Side-chain replacements in a minibinder against molybdopterin-guanine dinucleotide biosynthesis protein A

Target, from Alphaproteobacteria: MTPEDRFEVGIIVARRRLKGPWATHAWMPVAALPAAPAAPAWTQLGETEDEATFYAGAYEVTLHVAETAHYRDNLVSGRPSLWVALRATGEETYEIATVTADPYEGEAMAEGIGEIVEAVPMPPEIQAKLLAFFEAFHIERTFEKRKRDRADPEALARRARIEAGRGE

Starting binder, 70 residues: SRRRRRRRLWRQYLVYYDLYLLLISRIEERRRRRGEGGDDEEEEEELRSLEELANFFRERFEELEREMAQ

Modelled complex:
Amino acid sequence: MTPEDRFEVGIIVARRRLKGPWATHAWMPVAALPAAPAAPAWTQLGETEDEATFYAGAYEVTLHVAETAHYRDNLVSGRPSLWVALRATGEETYEIATVTADPYEGEAMAEGIGEIVEAVPMPPEIQAKLLAFFEAFHIERTFEKRKRDRADPEALARRARIEAGRGE
Amino acid sequence: SRRRRRRRLWRQYLVYYDLYLLLISRIEERRRRRGEGGDDEEEEEELRSLEELANFFRERFEELEREMAQ
């Protein structure tokens, strides 16, 4: 049985008006919430002259043991992020296709065609979950351990723990 | 570092606070319309959803205020 952790995140999306007589809107994820408020997907939160803001709904994020090194890379990157992909379900309608904490998956999605993909800041509560998951399940392999021991082994894990610990 | 942690908390606080302000303005507008005799079940459900979201954001930025005050 492979250890996993699952949690919901809520997603905030902005819709900006484009210029021009045939203009539509630009849709962009702008924030992630560390939980899922009990509200219908796409509840409008408000608007200014050219931008509306929506609660797009929730997505269940799954952390996988195979990706713990990727989560560490995210946490120590200087800008821990979640990548949010929106899939069109019609004209000017969307659904949340993916939310991932794996920066390599996120960048691969961003290079694709057909979905809107944005990196948004990772909430501190989710950073804590990623760190706890990494510390609980990450295993340095013997052959990699010898290489990494010479190159200051576990420096990334120490830094991630230090930053998370200071955030408490 | 403590300074970096505080800046990250401050940025997150502003996100929730700005969303909260948007929601409060929209809630007040919807309450005004309801008070003018609108008695639509869909409008009442929307108002309830907006209030739930506003409470969620308020609780979050208030917690961040407490953390930043430590």

Two binder helices faced a largely nonpolar site. On the target, it comprised strand residues Ile12, Val30 to Leu33, Thr43 to Glu47, Thr53 and Tyr55, a proline- and alanine-rich loop from Pro34 to Pro40, and the stretch from Pro121 to Glu125.

Every structure and effect described here was computed, not measured. Each step made one replacement in the baseline, the best binder up to that point.

Step 1. p.Phe56Ala was expected to weaken binding greatly. In the binder's second helix, Phe56 had rested against target Leu33, Ala35 and Pro37. With alanine, no reliable bound arrangement emerged, probably because a methyl group could not cover that nonpolar patch.

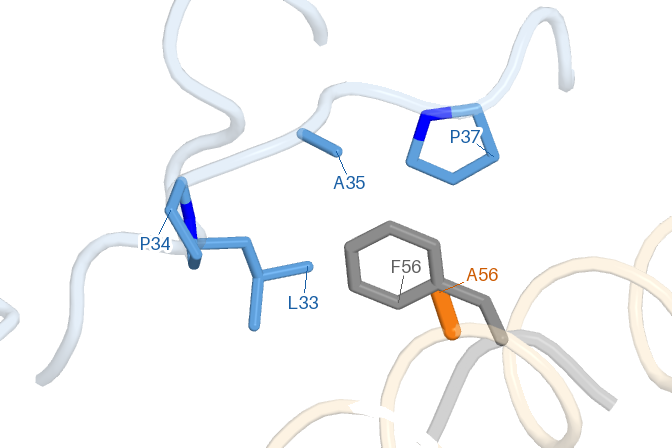
p.Phe56Ala, with the old side chain in gray, the new one in orange, and target Leu33, Pro34, Ala35 and Pro37 in blue. Each close-up shows one of several predicted models, with close polar atoms joined by dashes; only those that persist from model to model count as bonds in the text.

Step 2. Given p.Leu53Gln, the binder was predicted to bind the target far worse. Leu53, also in the second helix, had nestled among target Pro37, Ala39, Thr43, Leu45 and Tyr55. The variant could not be placed with confidence, suggesting that a polar amide was unsuited to this mostly hydrophobic hollow.

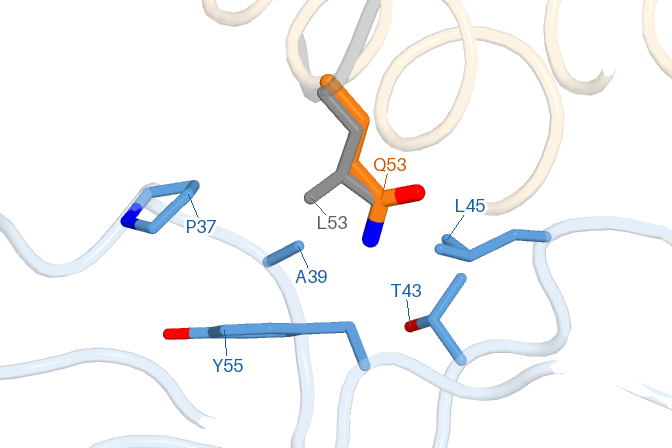
p.Leu53Gln, laid onto the earlier design's pose, with target Pro37, Ala39, Thr43, Leu45 and Tyr55.

Step 3. p.Leu50Ser was likely a setback. Leu50, in the second helix, had only grazed target Thr43 and Gln44, and serine made no lasting contact. So little was lost that leucine may have mattered indirectly, by supporting the helix.

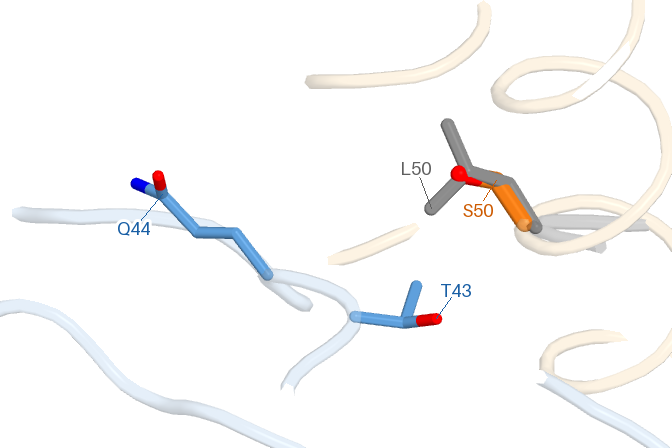
p.Leu50Ser beside target Thr43 and Gln44.

Step 4. Carrying p.Leu53Met, the binder was modelled to attach much less firmly. Methionine touched the same target residues as leucine, and binder Gln12 gained contact with target Pro123, so the contacts did not explain the loss. Perhaps a flexible, unbranched chain filled the hollow less snugly.

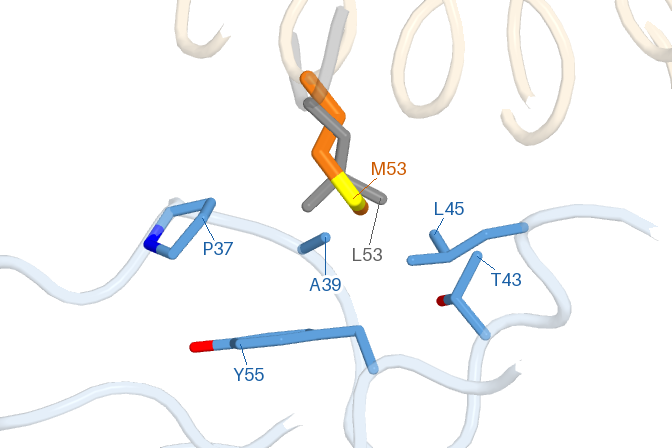
p.Leu53Met among target Pro37, Ala39, Thr43, Leu45 and Tyr55.

Step 5. p.Leu22Thr sharply reduced the computed affinity. From the binder's first helix, Leu22 had lain across target Leu45, Gly46 and Thr53. Threonine kept only Gly46, apparently being too short to reach the side chains nearby.

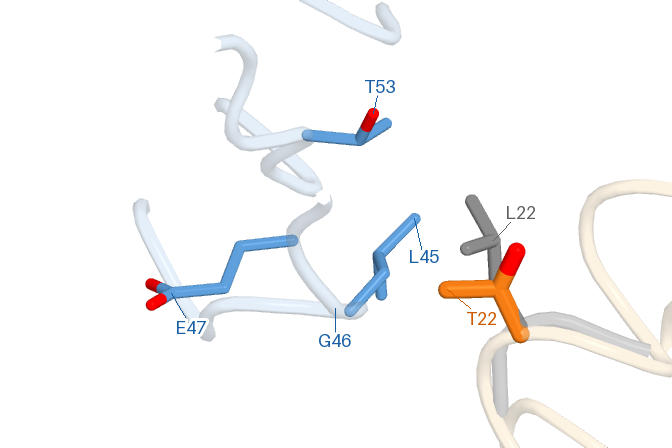
p.Leu22Thr with target Leu45, Gly46, Glu47 and Thr53.

Step 6. The p.Leu50Ile variant was a far worse predicted binder than the baseline. Isoleucine brushed target Thr43 and Gln44 as leucine had, while binder Ser49 newly met target Ala39. These contacts left the drop unexplained. Isoleucine and serine both favor helices less than leucine does, which may have contributed.

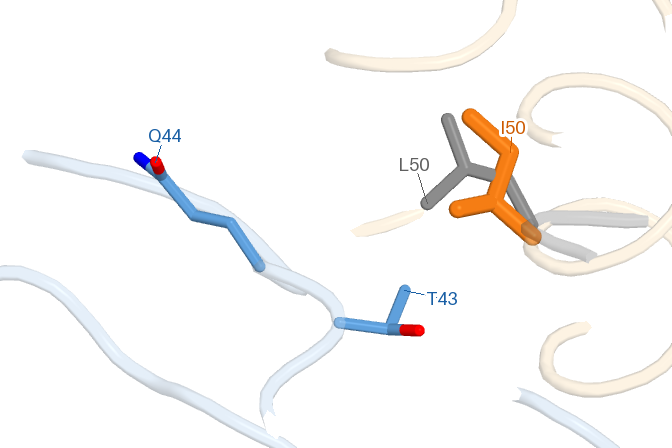
p.Leu50Ile beside target Thr43 and Gln44.

Step 7. p.Phe56Met was expected to weaken binding severely. The ring's packing against target Leu33, Ala35 and Pro37 gave way to an uncertain complex. Methionine is sizeable and hydrophobic, so those properties alone seemed insufficient.

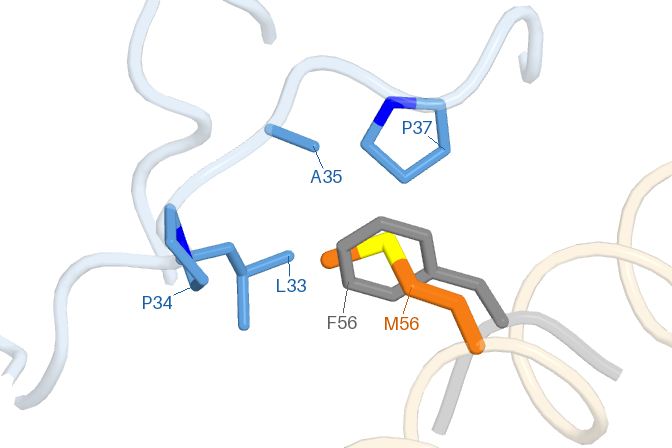
p.Phe56Met with target Leu33, Pro34, Ala35 and Pro37.

Step 8. With p.Phe56Ile, the binder was likely to bind much worse. Again no dependable pose was found. Like alanine and methionine, isoleucine lacks the flat aromatic face that plausibly suited target Pro37 and its neighbors.

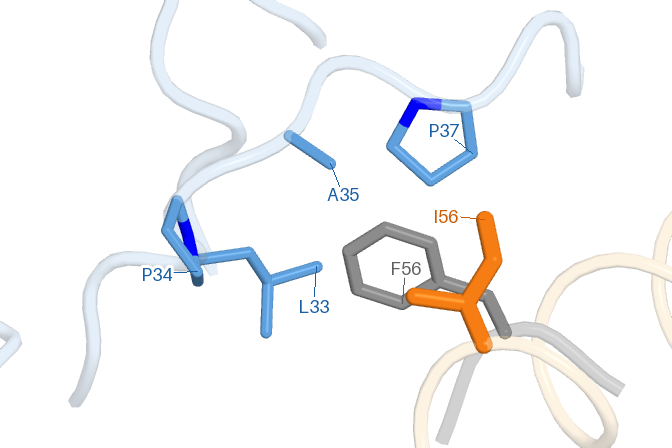
p.Phe56Ile with target Leu33, Pro34, Ala35 and Pro37.

Step 9. p.Arg4Tyr was likely a wash and was not kept. Near the start of the first helix, neither arginine nor tyrosine held a steady contact with the target, which presumably made the lost charge unimportant.

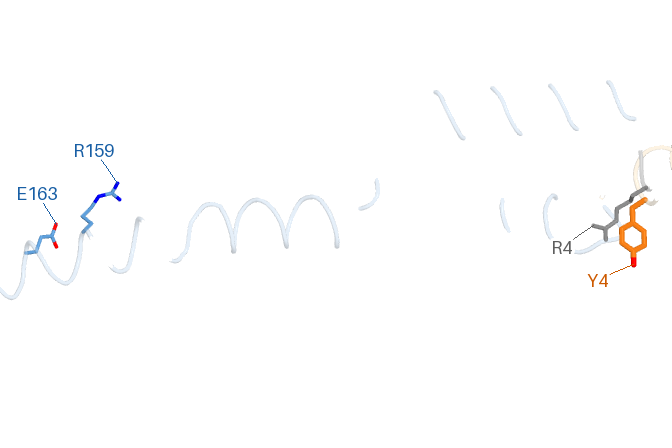
p.Arg4Tyr with target Arg159 and Glu163.

Step 10. Carrying p.Arg60Glu, the binder was predicted to attach about as firmly as before. Arg60, in the second helix, had skimmed target Pro34 and Glu125. Glutamate packed against Pro34, as binder Phe56 now did too, but brought a like charge near Glu125. Packing and repulsion may have cancelled, and the baseline kept arginine.

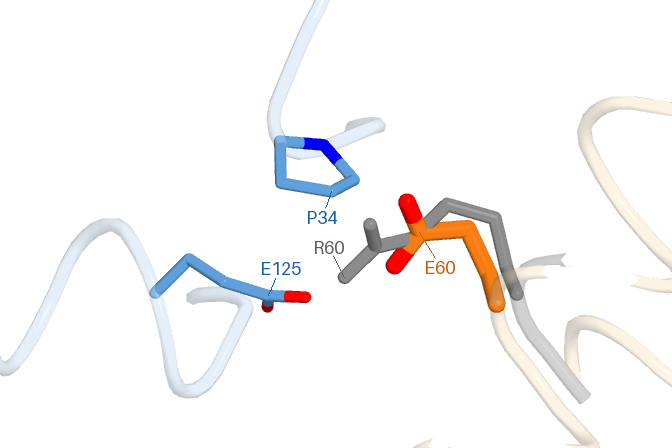
p.Arg60Glu with target Pro34 and Glu125.

Step 11. p.Phe56Lys greatly lowered the modelled affinity. No trustworthy complex resulted. Lysine removed the ring, as the earlier replacements here had, and offered a charge to the nonpolar patch of target Leu33, Ala35 and Pro37.

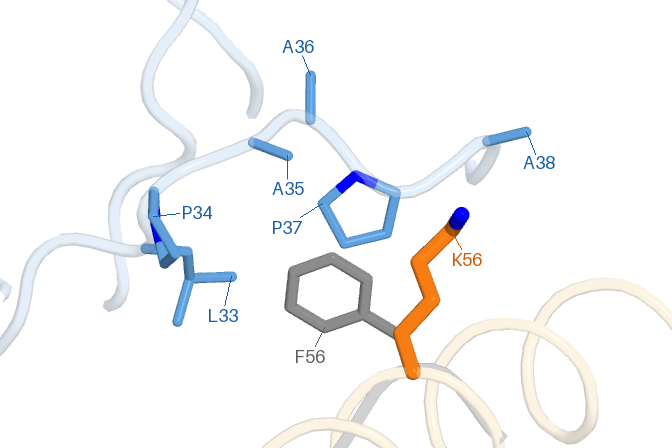
p.Phe56Lys, laid onto the earlier design's pose, with target Leu33 through Ala38.

Step 12. The p.Arg5Lys variant was predicted to be about as good a binder as the baseline, which stayed unchanged. The replacement preserved a positive charge early in the first helix, where neither side chain consistently engaged the target.

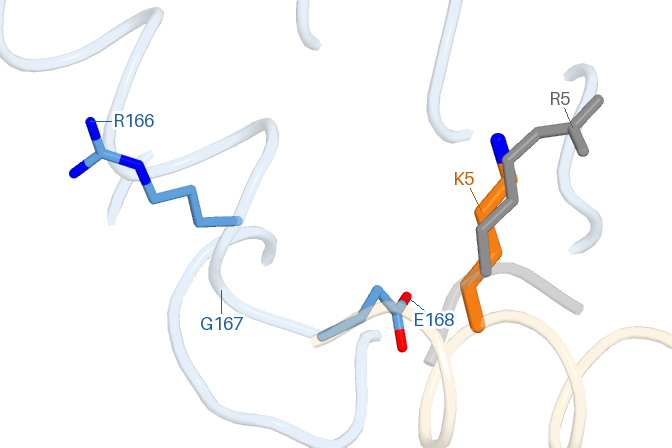
p.Arg5Lys with target Arg166, Gly167 and Glu168.

Step 13. p.Leu22Trp was expected to weaken binding drastically. Leucine had fitted against target Leu45, Gly46 and Thr53, whereas tryptophan left the binder's placement in doubt. Threonine had seemed too short, and the indole was probably too bulky for this close approach to the strand.

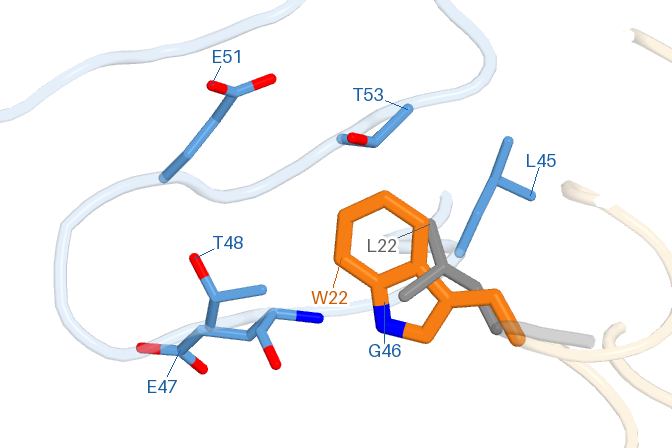
p.Leu22Trp with target Leu45, Gly46, Glu47, Thr48, Glu51 and Thr53.

Step 14. Given p.Leu22Val, the binder was likely to bind far worse. Like threonine, valine retained target Gly46 but lost Leu45 and Thr53. Because valine is nonpolar, their shared short, beta-branched shape was a likelier cause than threonine's hydroxyl.

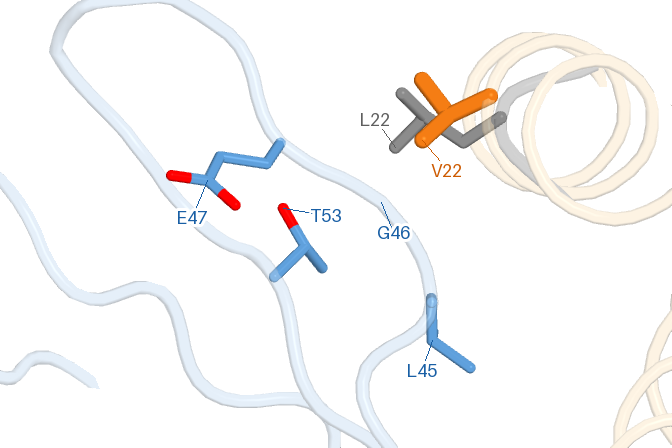
p.Leu22Val with target Leu45, Gly46, Glu47 and Thr53.

Step 15. p.Leu19Phe was likely an improvement and entered the baseline. In the first helix, Leu19 had reached only target Ile12. Phenylalanine kept that contact and added target Ala31, Leu45 and Thr53, although binder Arg26 stopped packing against Leu45. The larger ring appeared to fill spare hydrophobic space over the strands.

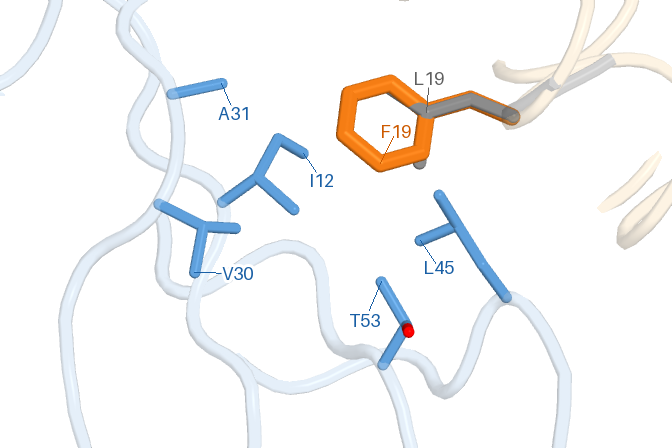
p.Leu19Phe among target Ile12, Val30, Ala31, Leu45 and Thr53.

Step 16. Carrying p.Gln12Phe, the binder was predicted to attach more firmly than the Phe19 baseline, and this replacement was also carried forward. Gln12, in the first helix, had touched target Pro124, whereas phenylalanine extended along Pro121, Met122, Pro123 and Pro124. Proline rings often pack well against aromatic faces, a plausible source of the gain.

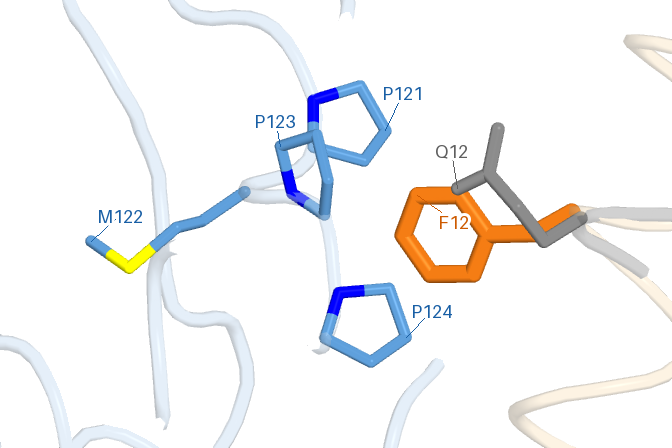
p.Gln12Phe with target Pro121, Met122, Pro123 and Pro124.

Step 17. p.Leu53Ile reduced the computed affinity. In this baseline, Leu53 touched target Pro37, Ala39, Thr43 and Tyr55, and isoleucine added Leu45. However, binder Phe19 and Phe57 both lost Leu45. Meanwhile, Phe19 gained target Val30, and binder Tyr16 packed against target Leu33 and hydrogen-bonded to the Ala32 backbone. The mixed changes gave no clear explanation, though, as with glutamine and methionine, leucine's particular shape seemed preferred.

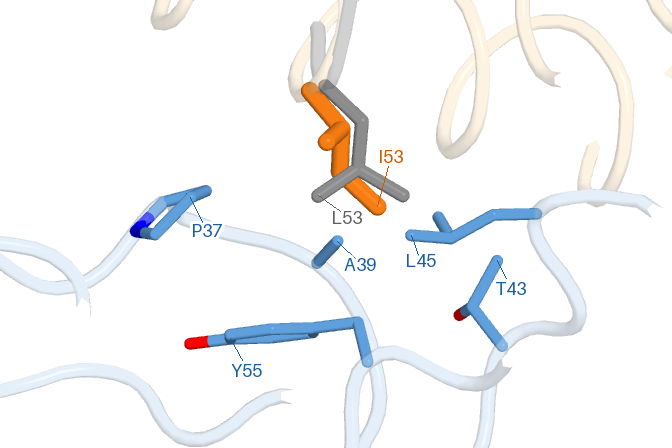
p.Leu53Ile among target Pro37, Ala39, Thr43, Leu45 and Tyr55.

Step 18. The p.Val15Met variant was a far worse predicted binder than the baseline. Val15, in the first helix, had made no stable target contact, yet methionine left no convincing bound pose. The contacts could not account for this, though the longer chain may have disturbed the binder's own packing.

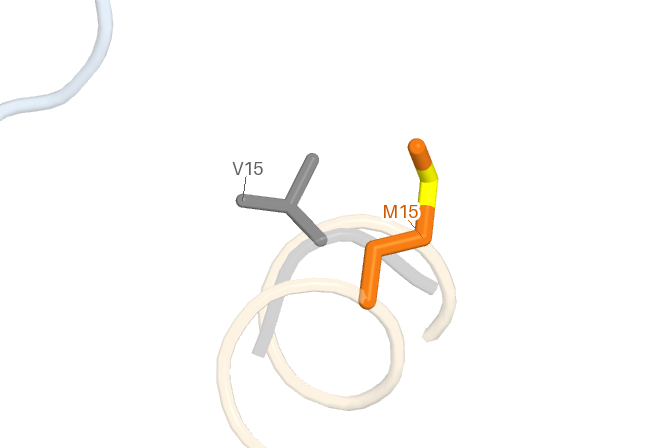
p.Val15Met, laid onto the earlier design's pose, with no target residue close enough to be drawn.

The best design combined p.Leu19Phe and p.Gln12Phe. It had a confidently modelled interface and was predicted to bind better than the starting binder.

Final binder: SRRRRRRRLWRFYLVYYDFYLLLISRIEERRRRRGEGGDDEEEEEELRSLEELANFFRERFEELEREMAQ

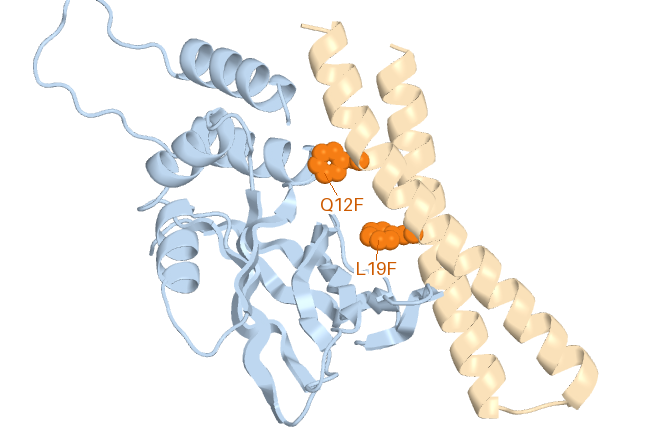
The final complex, with the target in pale blue, the binder in pale orange, and the side chains that differ from the start as orange spheres.

Overall, the predictions favored aromatic rings at three binder positions: Phe12 along target Pro121 to Pro124, Phe19 over target Ile12, Ala31, Leu45 and Thr53, and Phe56 against target Leu33, Ala35 and Pro37. They favored leucine at position 22, beside target Gly46 and Thr53, and at position 53, between the target's loop and strands. Binder Leu9, Leu23, Glu52, Phe57 and Arg26, which hydrogen-bonded to the target's Gln44 backbone, also contributed contacts but were never varied.

The predictions argued against losing the ring at binder position 56, shortening or greatly enlarging residue 22, and exchanging Leu53 even for similar hydrophobic residues. They also favored keeping Val15 and Leu50 despite little or no target contact, while positions 4, 5 and 60 tolerated the replacements tried. The modelled gains came from placing phenylalanine where a smaller side chain had left nonpolar target surface within reach.